# Mutational analysis of a nanobody against a cyclophilin-like domain

The starting design is a 124-residue nanobody (VHH) that sits across several loops and adjoining strands of a cyclophilin-like domain-containing protein from Gammaproteobacteria.

Target: MKSLSMAGTLRRLCFVLAVQGSVGSVMAQAESSSTKEDAVNTETEIILDIDGSIVHVSLEDSAATRDFLAQLPLTLSFGDYHGIEKVSDLPSRLSTEGAPAGFDPQVGSFTYYAPWGNLAIFYRDFGYSRSLVNLGTVTSGLEHLSQSDSFTATISVAR

Starting design: QVQLQESGGGLVQPGGSLRLSCAASGRIDSRTVLGWFRQAPGKGREFVASISWSLDYTDYTDSVKGRFTISRDNAKNTMYLQMNNLKPEDTATYYCARVSPYLSPDGGSGADHWGQGTQVTVSS

This is the structural model for those sequences.
């Protein structure tokens, strides 16, 4: 009777299917909520304060932007690079986990160039660059970036 | 400006290994990024790997991940590419170059200051 319970085996298979269906329904509700909450990770607003002139930036949600946000607030010196972008070294590198191999920046792109470990904020159009990681987009105040060859900015999360 | 010279190419059987060297001279600083590129006959140059001269950063094209290792020796001003488990499709002329984000639109590869190239042939 112990080792030859064939009826028990068949019942387990039926229970496994039923349990799988029931657990799937209940777990789907919980996992659907968790999945939806993952999508709730909305864009985070940050500001750059350049001697009272404010630049607003909307950050995407990524491994890189989470690492970047964890470093804020920062006071950084920005320099001009080839009349196209403003750059500043970050104190710590950002994770590029899940990032595409490169990015084609637009005017206002807020980016990270992984080989140099720097922010790159584009104020002119450019082409695709391997190892350039998109972090987000300038939403207002872009003109404050191109008024001088260099500036110091305090970067913080917007309220 | 930086000048680059490759060496270490040769003929090897599938599954074999080679180590390429790229000797650098001239101006090299903390913003320098060097890379390996390759060009098979009748094809354009393709990115293989890159390394930051000052940071702990490397990058690889997908087809070589786990098989190729880029490294540098700053004291010798030399970059290396260790190529393991070589396949016939790795047959190409290999170039070292300086990587720059501003060269992608013009050169299609994001690189300049090319070396002369070294031939790698993987053949039975």
């Amino acid at each position: 009777m112990k080792s030859l319970s064939m009826a028990g085996t068949l019942r387990r298979l039926c229970f496994v299917l039923a349990v799988q269906g029931s657990v799937g329904s209940v777990m789907a509700q919980a996992e659907s909520s968790s999945t939806k909450e993952d999508a709730v990770n909305t864009e985070t607003e940050i500001i750059l304060d350049i001697d009272g002139s404010i630049v607003h930036v909307s950050l995407e949600d990524s491994a890189a932007t989470r690492d970047f946000l964890a470093q804020l607030p920062l006071t950084l010196s920005f320099g001009d690079y080839h009349g196209i972008e403003k750059v500043s070294d970050l104190p710590s590198r950002l994770s590029t986990e899940g990032a595409p191999a490169g990015f084609d920046p637009q005017v206002g792109s807020f980016t990270y160039y992984a080989p140099w470990g720097n922010l790159a904020i584009f104020y002119r159009d450019f082409g695709y660059s391997r190892s350039l990681v998109n972090l987000g987009t300038v939403t207002s105040g872009l003109e404050h970036l191109s008024q001088s060859d260099s500036f110091t900015a305090t970067i913080s999360v917007a309220r | 400006q930086v000048q680059l010279q490759e060496s270490g190419g040769g003929l090897v059987q599938p599954g074999g290994s080679l180590r390429l060297s790229c000797a650098a001279s001239g101006r090299i600083d903390s913003r320098t990024v060097l890379g390996w590129f390759r060009q098979a006959p009748g094809k354009g140059r393709e990115f293989v790997a890159s390394i930051s001269w000052s940071l702990d950063y490397t990058d690889y094209t997908d087809s070589v991940k786990g098989r190729f290792t880029i490294s540098r020796d700053n004291a010798k001003n030399t970059m290396y590419l260790q190529m393991n488990n070589l396949k016939p499709e790795d047959t190409a002329t290999y170039y070292c170059a300086r990587v720059s984000p501003y060269l992608s639109p013009d050169g299609g590869s994001g690189a300049d200051h090319w070396g002369q190239g070294t031939q790698v042939t993987v053949s039975s």

Binding has not been measured; all structures and effects described here are computational predictions. Numbering is sequential along each chain and follows no antibody scheme.

CDR1 and CDR2 gather around the target's Ala114–Pro115–Trp116 loop, while binder Arg31 forms a salt bridge with target Asp89. Binder Phe47, Asp59 and Tyr60 engage target Arg130. In CDR3, Pro101 rests on target Tyr113 and Trp116, and Tyr102 lies against target Tyr81, His82, Glu85 and Phe126. Each variant is built from and compared with the parent, the best design up to that point.

## p.Tyr57Gly

Relative to the parent, p.Tyr57Gly greatly weakens the predicted association. In CDR2, Tyr57 covers target Ala114 and Pro115 and hydrogen-bonds to target Ser131. Glycine removes that surface and adds backbone flexibility, which probably explains why no reliable binding arrangement emerges.

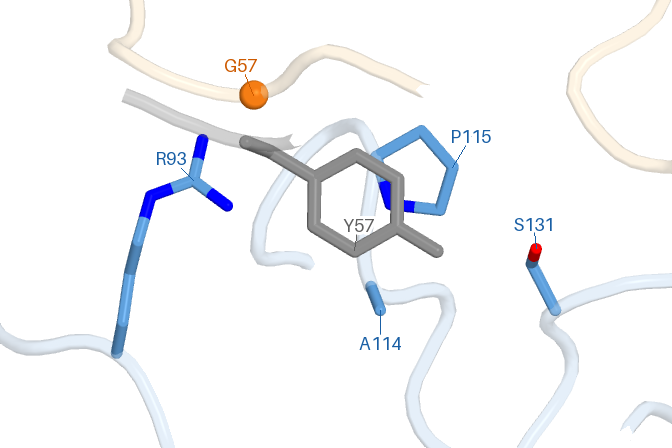
The p.Tyr57Gly site with target Arg93, Ala114, Pro115 and Ser131, showing the old side chain in gray, the new residue in orange and the target in blue. Dashes in these pictures mark polar contacts in a single prediction; a bond that most other predictions lack is treated as absent in the text.

## p.Arg31Ser and p.Leu55Ile

Together, p.Arg31Ser and p.Leu55Ile render the modelled binder less sticky. Arg31 in CDR1 and Leu55 in CDR2 both lie against target Trp116 in the parent, and serine cannot replace the salt bridge to target Asp89. The variant's placement is uncertain, and either mutation could contribute.

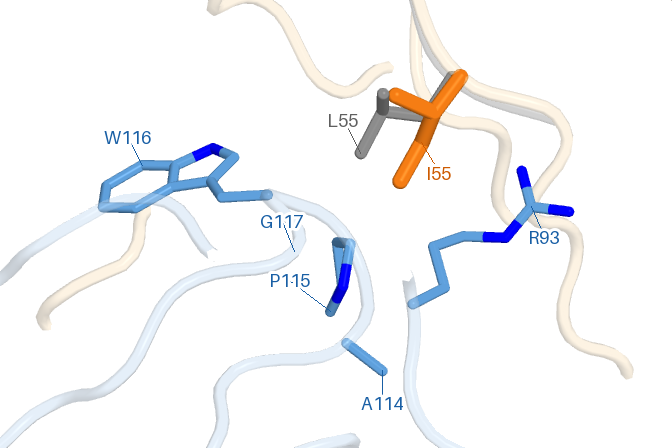
p.Leu55Ile overlaid on the parent's pose, with target Arg93, Pro115 and Trp116.

## p.Val99Ile

With p.Val99Ile, the predicted hold is neither tighter nor looser. The binder shifts, but both side chains at this CDR3 position only graze target Tyr113, so the extra methylene appears to add little. The parent is retained.

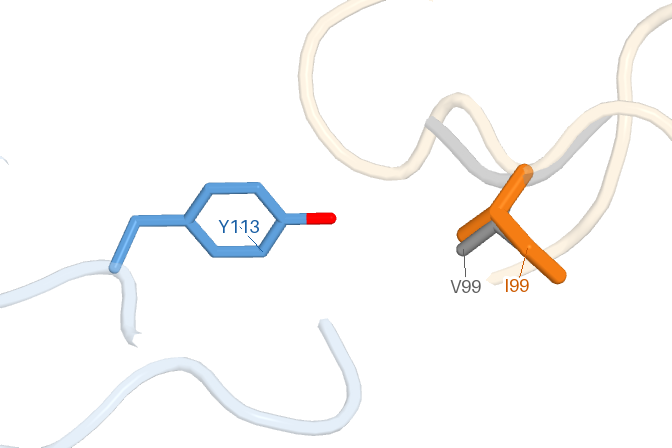
p.Val99Ile and target Tyr113, with the parent overlaid on the variant's pose.

## p.Asp56Glu

Following p.Asp56Glu, predicted binding is essentially unchanged, and the parent stays. A backbone hydrogen bond from this CDR2 residue to target Arg93 gives way to marginal contact. The longer acid gains no salt bridge.

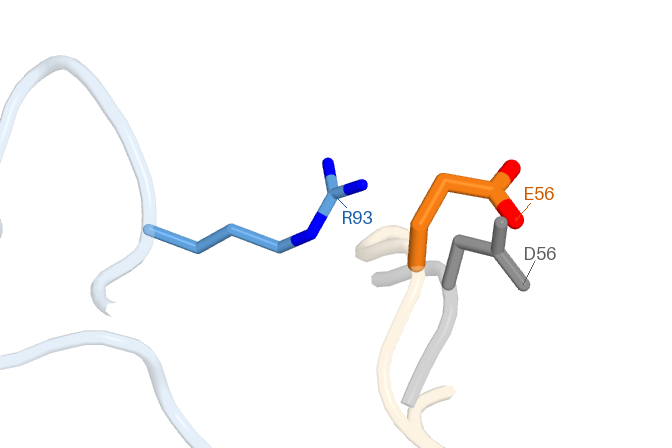
p.Asp56Glu beside target Arg93.

## p.Val33Leu, p.Tyr57Phe and p.Ser100Leu

Combining p.Val33Leu, p.Tyr57Phe and p.Ser100Leu does not appreciably alter the computed association. Leu33 in CDR1 still meets target Pro115, and Leu100 in CDR3, like serine, only brushes target Tyr113. Phe57 loses the hydrogen bond but lies against target Ala114, Pro115 and Ser131, suggesting that the ring matters more than the hydroxyl. None is carried forward.

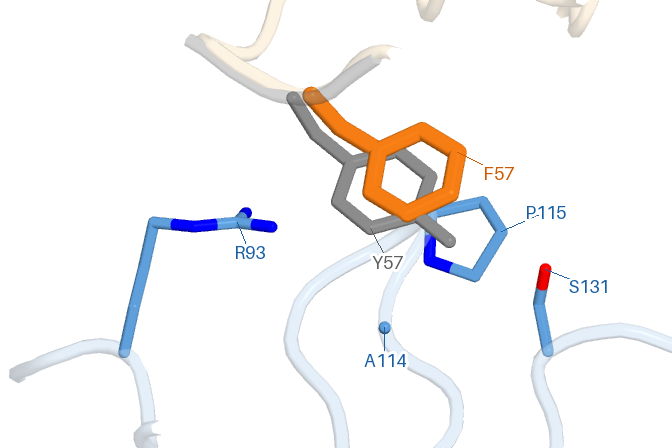
p.Tyr57Phe with target Arg93, Ala114, Pro115 and Ser131.

## p.Val33Phe

In this variant, p.Val33Phe is predicted to make the binder far less sticky. Valine sits against target Pro115, whereas phenylalanine yields no dependable pose. The space probably accepts an aliphatic side chain more readily than a bulky, rigid ring.

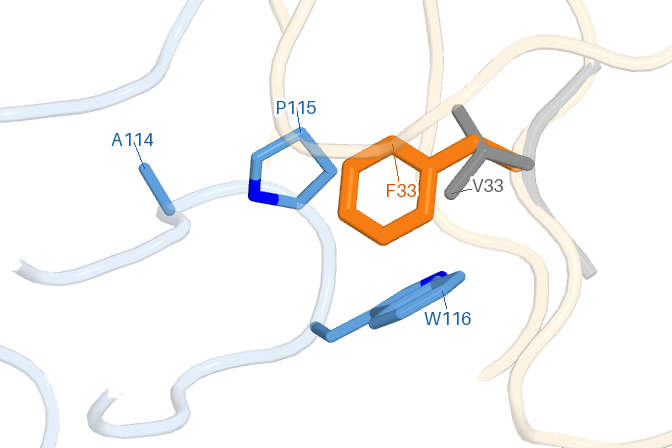
p.Val33Phe overlaid on the parent's pose, with target Ala114, Pro115 and Trp116.

## p.Arg31Ser

With p.Arg31Ser alone, the predicted hold is looser. The backbone hydrogen bond to target Trp116 survives, but the packing on that residue and the salt bridge to target Asp89 disappear, and the binder shifts. Serine is apparently too short to supply either.

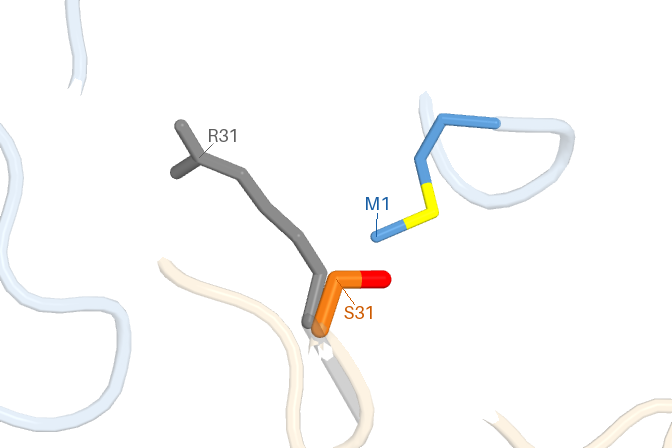
p.Arg31Ser and target Met1, with the parent overlaid on the variant's pose.

## p.Ser54Lys and p.Ser109Thr

Following p.Ser54Lys and p.Ser109Thr, the complex shows improved predicted binding, and this variant becomes the parent. Neither position 54 in CDR2 nor position 109 in CDR3 contacts the target consistently, before or after. The contacts do not explain the gain.

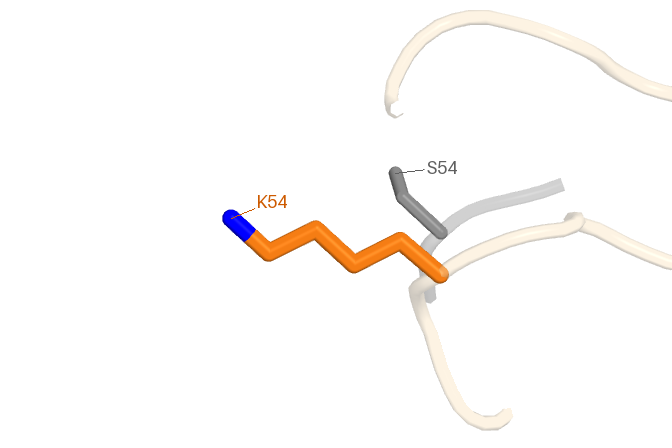
p.Ser54Lys, with no target residue near enough to be drawn.

## p.Arg31Asn and p.Ser52Leu

Relative to the new parent, p.Arg31Asn with p.Ser52Leu sharply weakens the modelled association, leaving no well-defined complex. Asparagine lacks the charge that pairs with target Asp89. In CDR2, leucine replaces the small hydroxyl side chain that hydrogen-bonds to the backbone of target Pro115. Either loss may matter.

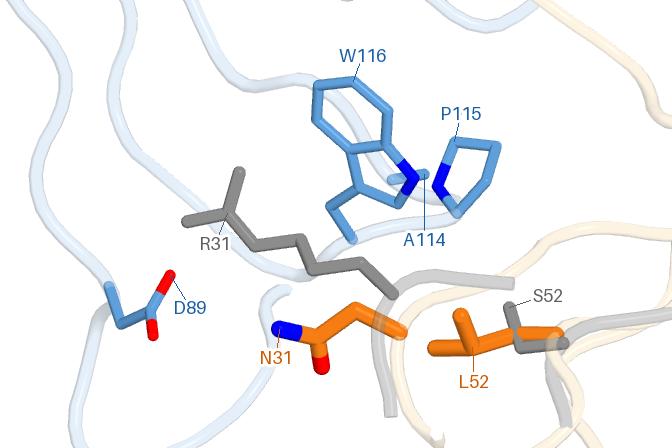
p.Arg31Asn and p.Ser52Leu overlaid on the parent's pose, with target Asp89, Pro115 and Trp116.

## p.Val33Trp and p.Tyr57Lys

The pair p.Val33Trp and p.Tyr57Lys renders the binder much less sticky in the prediction, which finds no settled placement. Tryptophan may crowd target Pro115, as phenylalanine seems to. Lysine replaces a ring lying on target Arg93, Ala114 and Pro115 with a flexible, positively charged chain. Their effects are not separated.

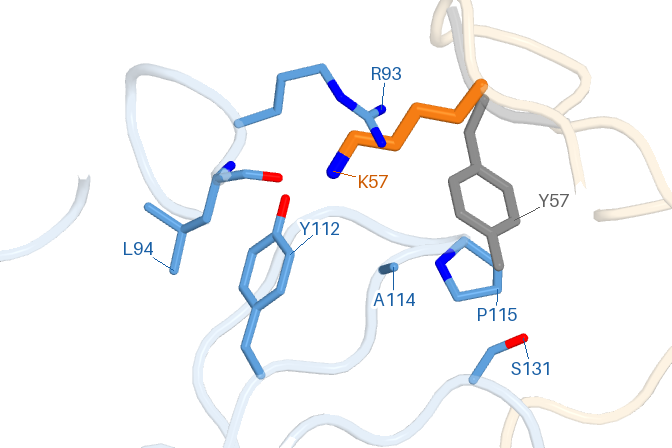
p.Tyr57Lys overlaid on the parent's pose, with target Arg93, Ala114, Pro115 and Ser131.

## p.Ser52Asp and p.Pro101Val

With p.Ser52Asp and p.Pro101Val, the expected hold is far looser, and the binder's position is unresolved. Aspartate cannot normally donate a hydrogen bond, so it may be a poor partner for the backbone of target Pro115. Valine replaces the proline ring resting on target Tyr113 and Trp116. Either could be responsible.

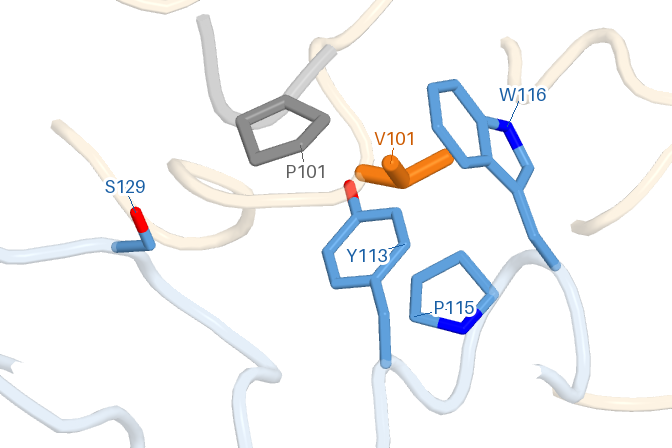
p.Pro101Val overlaid on the parent's pose, with target Tyr113, Pro115, Trp116 and Ser129.

## p.Asp56Trp, p.Tyr57Phe and p.Pro101Arg

Following p.Asp56Trp, p.Tyr57Phe and p.Pro101Arg, predicted binding improves, and all three enter the parent. Arg101 keeps proline's contacts with target Tyr113 and Trp116, reaches target Tyr81 and forms a salt bridge with target Glu85. Its long chain and charged tip plausibly suit an acid surrounded by aromatic rings, although no variant tests it alone.

Phe57 stays on target Ala114 and Pro115, giving up the contacts with target Arg93 and Ser131, and Trp56 has no persistent partner. Elsewhere, binder Ser52 gains packing against target Pro115, and binder Tyr102 loses it against target His82.

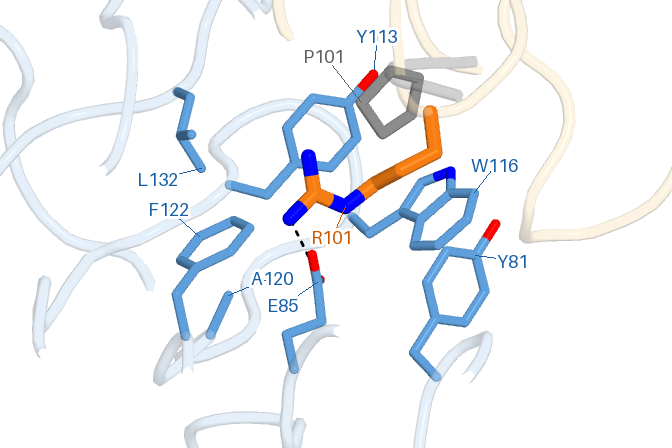
p.Pro101Arg among target Tyr81, Glu85, Tyr113, Trp116 and Phe122.

## p.Val33Ile

On this parent, p.Val33Ile strengthens the predicted association and is kept. Valine here only skims target Pro115 and Trp116, whereas isoleucine packs against both and reaches target Tyr113. The added carbon probably fills a small hydrophobic gap without the bulk of an aromatic ring.

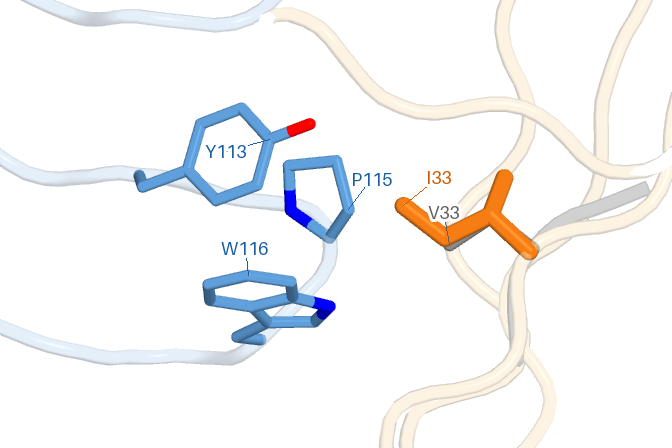
p.Val33Ile with target Tyr113, Pro115 and Trp116.

## p.Tyr102Leu and p.Gly108Asp

In the model, p.Tyr102Leu with p.Gly108Asp leaves the binder no more or less sticky, so the parent stands. Tyr102 lies against target Tyr81, His82 and Phe126 and hydrogen-bonds to target Glu85; leucine only grazes Tyr81 and Phe126. Position 108 in CDR3 stays clear of the target. Why the lost contacts cost so little is unclear.

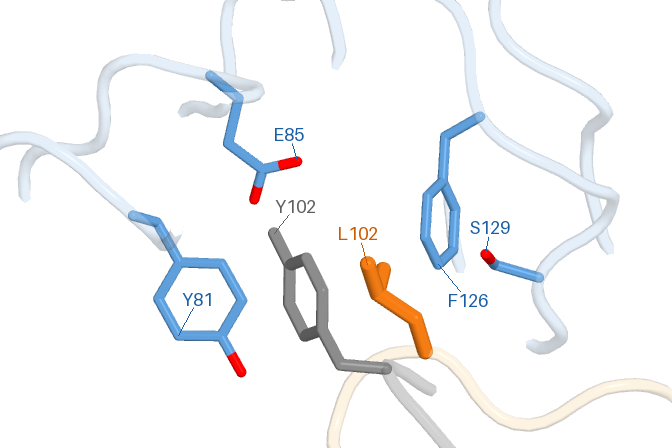
p.Tyr102Leu with target Tyr81, Glu85 and Phe126, the parent overlaid on the variant's pose.

## p.Leu55Trp, p.Tyr102Ile and p.Gly108Tyr

With p.Leu55Trp, p.Tyr102Ile and p.Gly108Tyr, the computed hold is much looser. Trp55 preserves leucine's packing on target Arg93 and Trp116 and its backbone hydrogen bond to Arg93, while Tyr108 makes no lasting contact. Ile102 retains only target Tyr81. Because the Leu102 variant tolerates a similar loss, the contacts do not fully explain the decline.

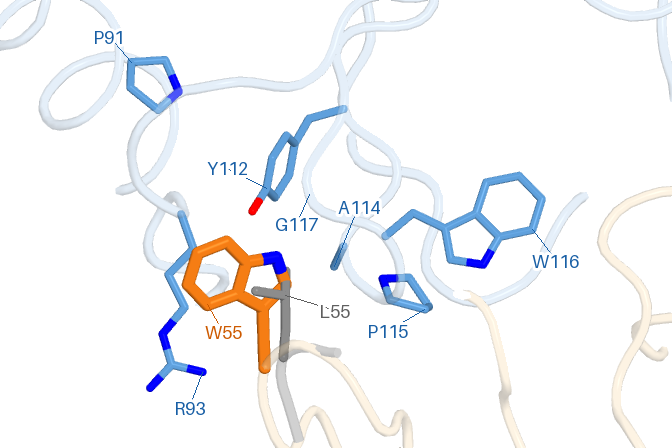
p.Leu55Trp with target Pro91, Arg93, Pro115 and Trp116.

## p.Arg31Ile and p.Trp56Asp

Following p.Arg31Ile and p.Trp56Asp, the modelled complex shows improved binding and becomes the parent. Ile31 gives up the salt bridge to target Asp89 but keeps the backbone hydrogen bond to target Trp116 and, unlike serine, still packs against it. The restored Asp56 makes no stable contact.

Binder Lys54 now lies against target Trp116 and hydrogen-bonds to its backbone, and binder Pro105 meets target Phe126. These new contacts may outweigh the lost salt bridge, but neither mutation can be credited alone.

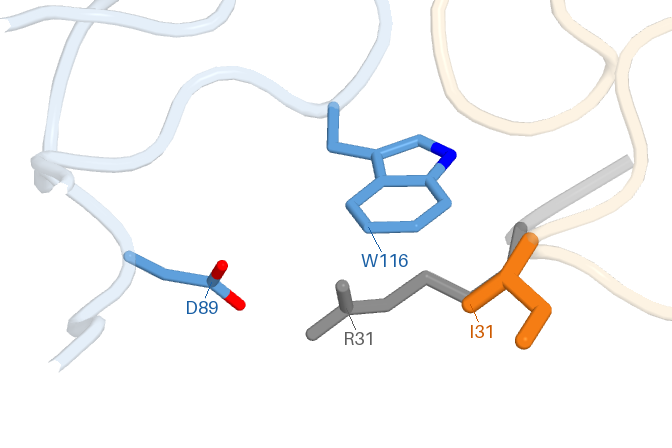
p.Arg31Ile with target Asp89 and Trp116.

## p.Leu55Tyr and p.Asp59Tyr

Relative to the parent, p.Leu55Tyr with p.Asp59Tyr greatly weakens the predicted association, and no credible pose remains. Tyr55 brings a larger ring to the site against target Arg93 and Trp116. In CDR2, Tyr59 removes the acid that forms a salt bridge with target Arg130 and a hydrogen bond with target Ser131. Either change could account for the loss.

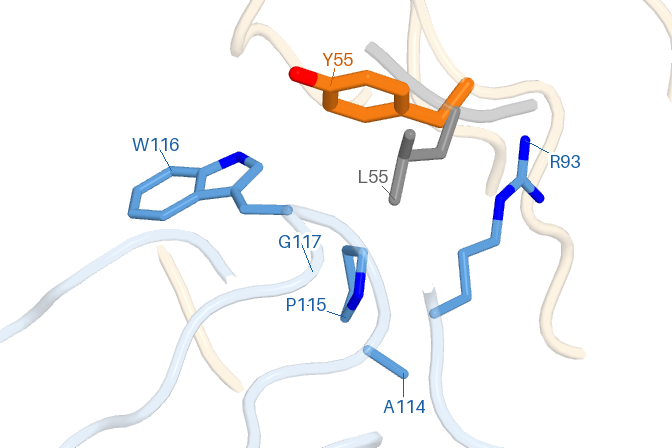
p.Leu55Tyr overlaid on the parent's pose, with target Arg93, Pro115 and Trp116.

## Final design

The best design carries p.Arg31Ile, p.Val33Ile, p.Ser54Lys, p.Tyr57Phe, p.Pro101Arg and p.Ser109Thr. It is predicted to bind far better than the starting design, with a confidently modelled interface.

Final sequence: QVQLQESGGGLVQPGGSLRLSCAASGRIDSITILGWFRQAPGKGREFVASISWKLDFTDYTDSVKGRFTISRDNAKNTMYLQMNNLKPEDTATYYCARVSRYLSPDGGTGADHWGQGTQVTVSS

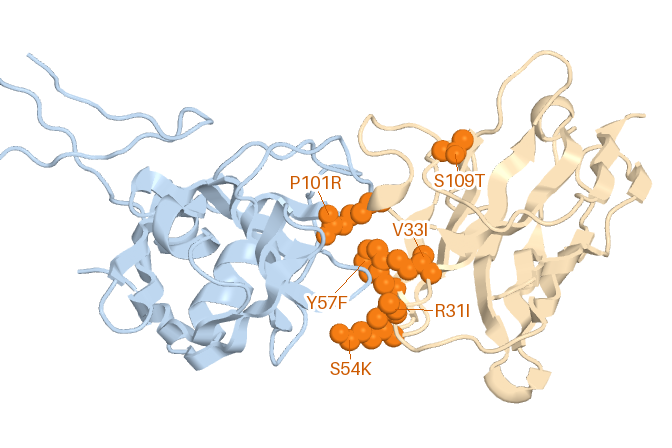
The final complex, with the target in pale blue, the binder in pale orange and side chains that differ from the start as orange spheres.

## What the target asks of a binder

The predictions favor close nonpolar packing around target Ala114, Pro115 and Trp116. Binder Ile31, Ile33 and Leu55 supply aliphatic surface, Phe57 supplies a ring that needs no hydroxyl, and the small Ser52 hydrogen-bonds to the loop's backbone.

The favored design surrounds this patch with complementary charges. Binder Lys54 pairs with target Asp89, the former partner of Arg31. Binder Arg101 pairs with target Glu85, and binder Asp59 with target Arg130, which binder Phe47 and Tyr60 also engage. Binder Tyr102 and Pro105 cover target Phe126, although one variant tolerates leucine at 102. Positions 56 and 99 appear to contribute little.

Single mutations argue against phenylalanine at 33, glycine at 57 and, at least in the starting design, serine at 31. Replacing Ser52, Leu55 or Asp59 also accompanies weaker predicted binding, but only in combination with other mutations, so those cautions are less certain.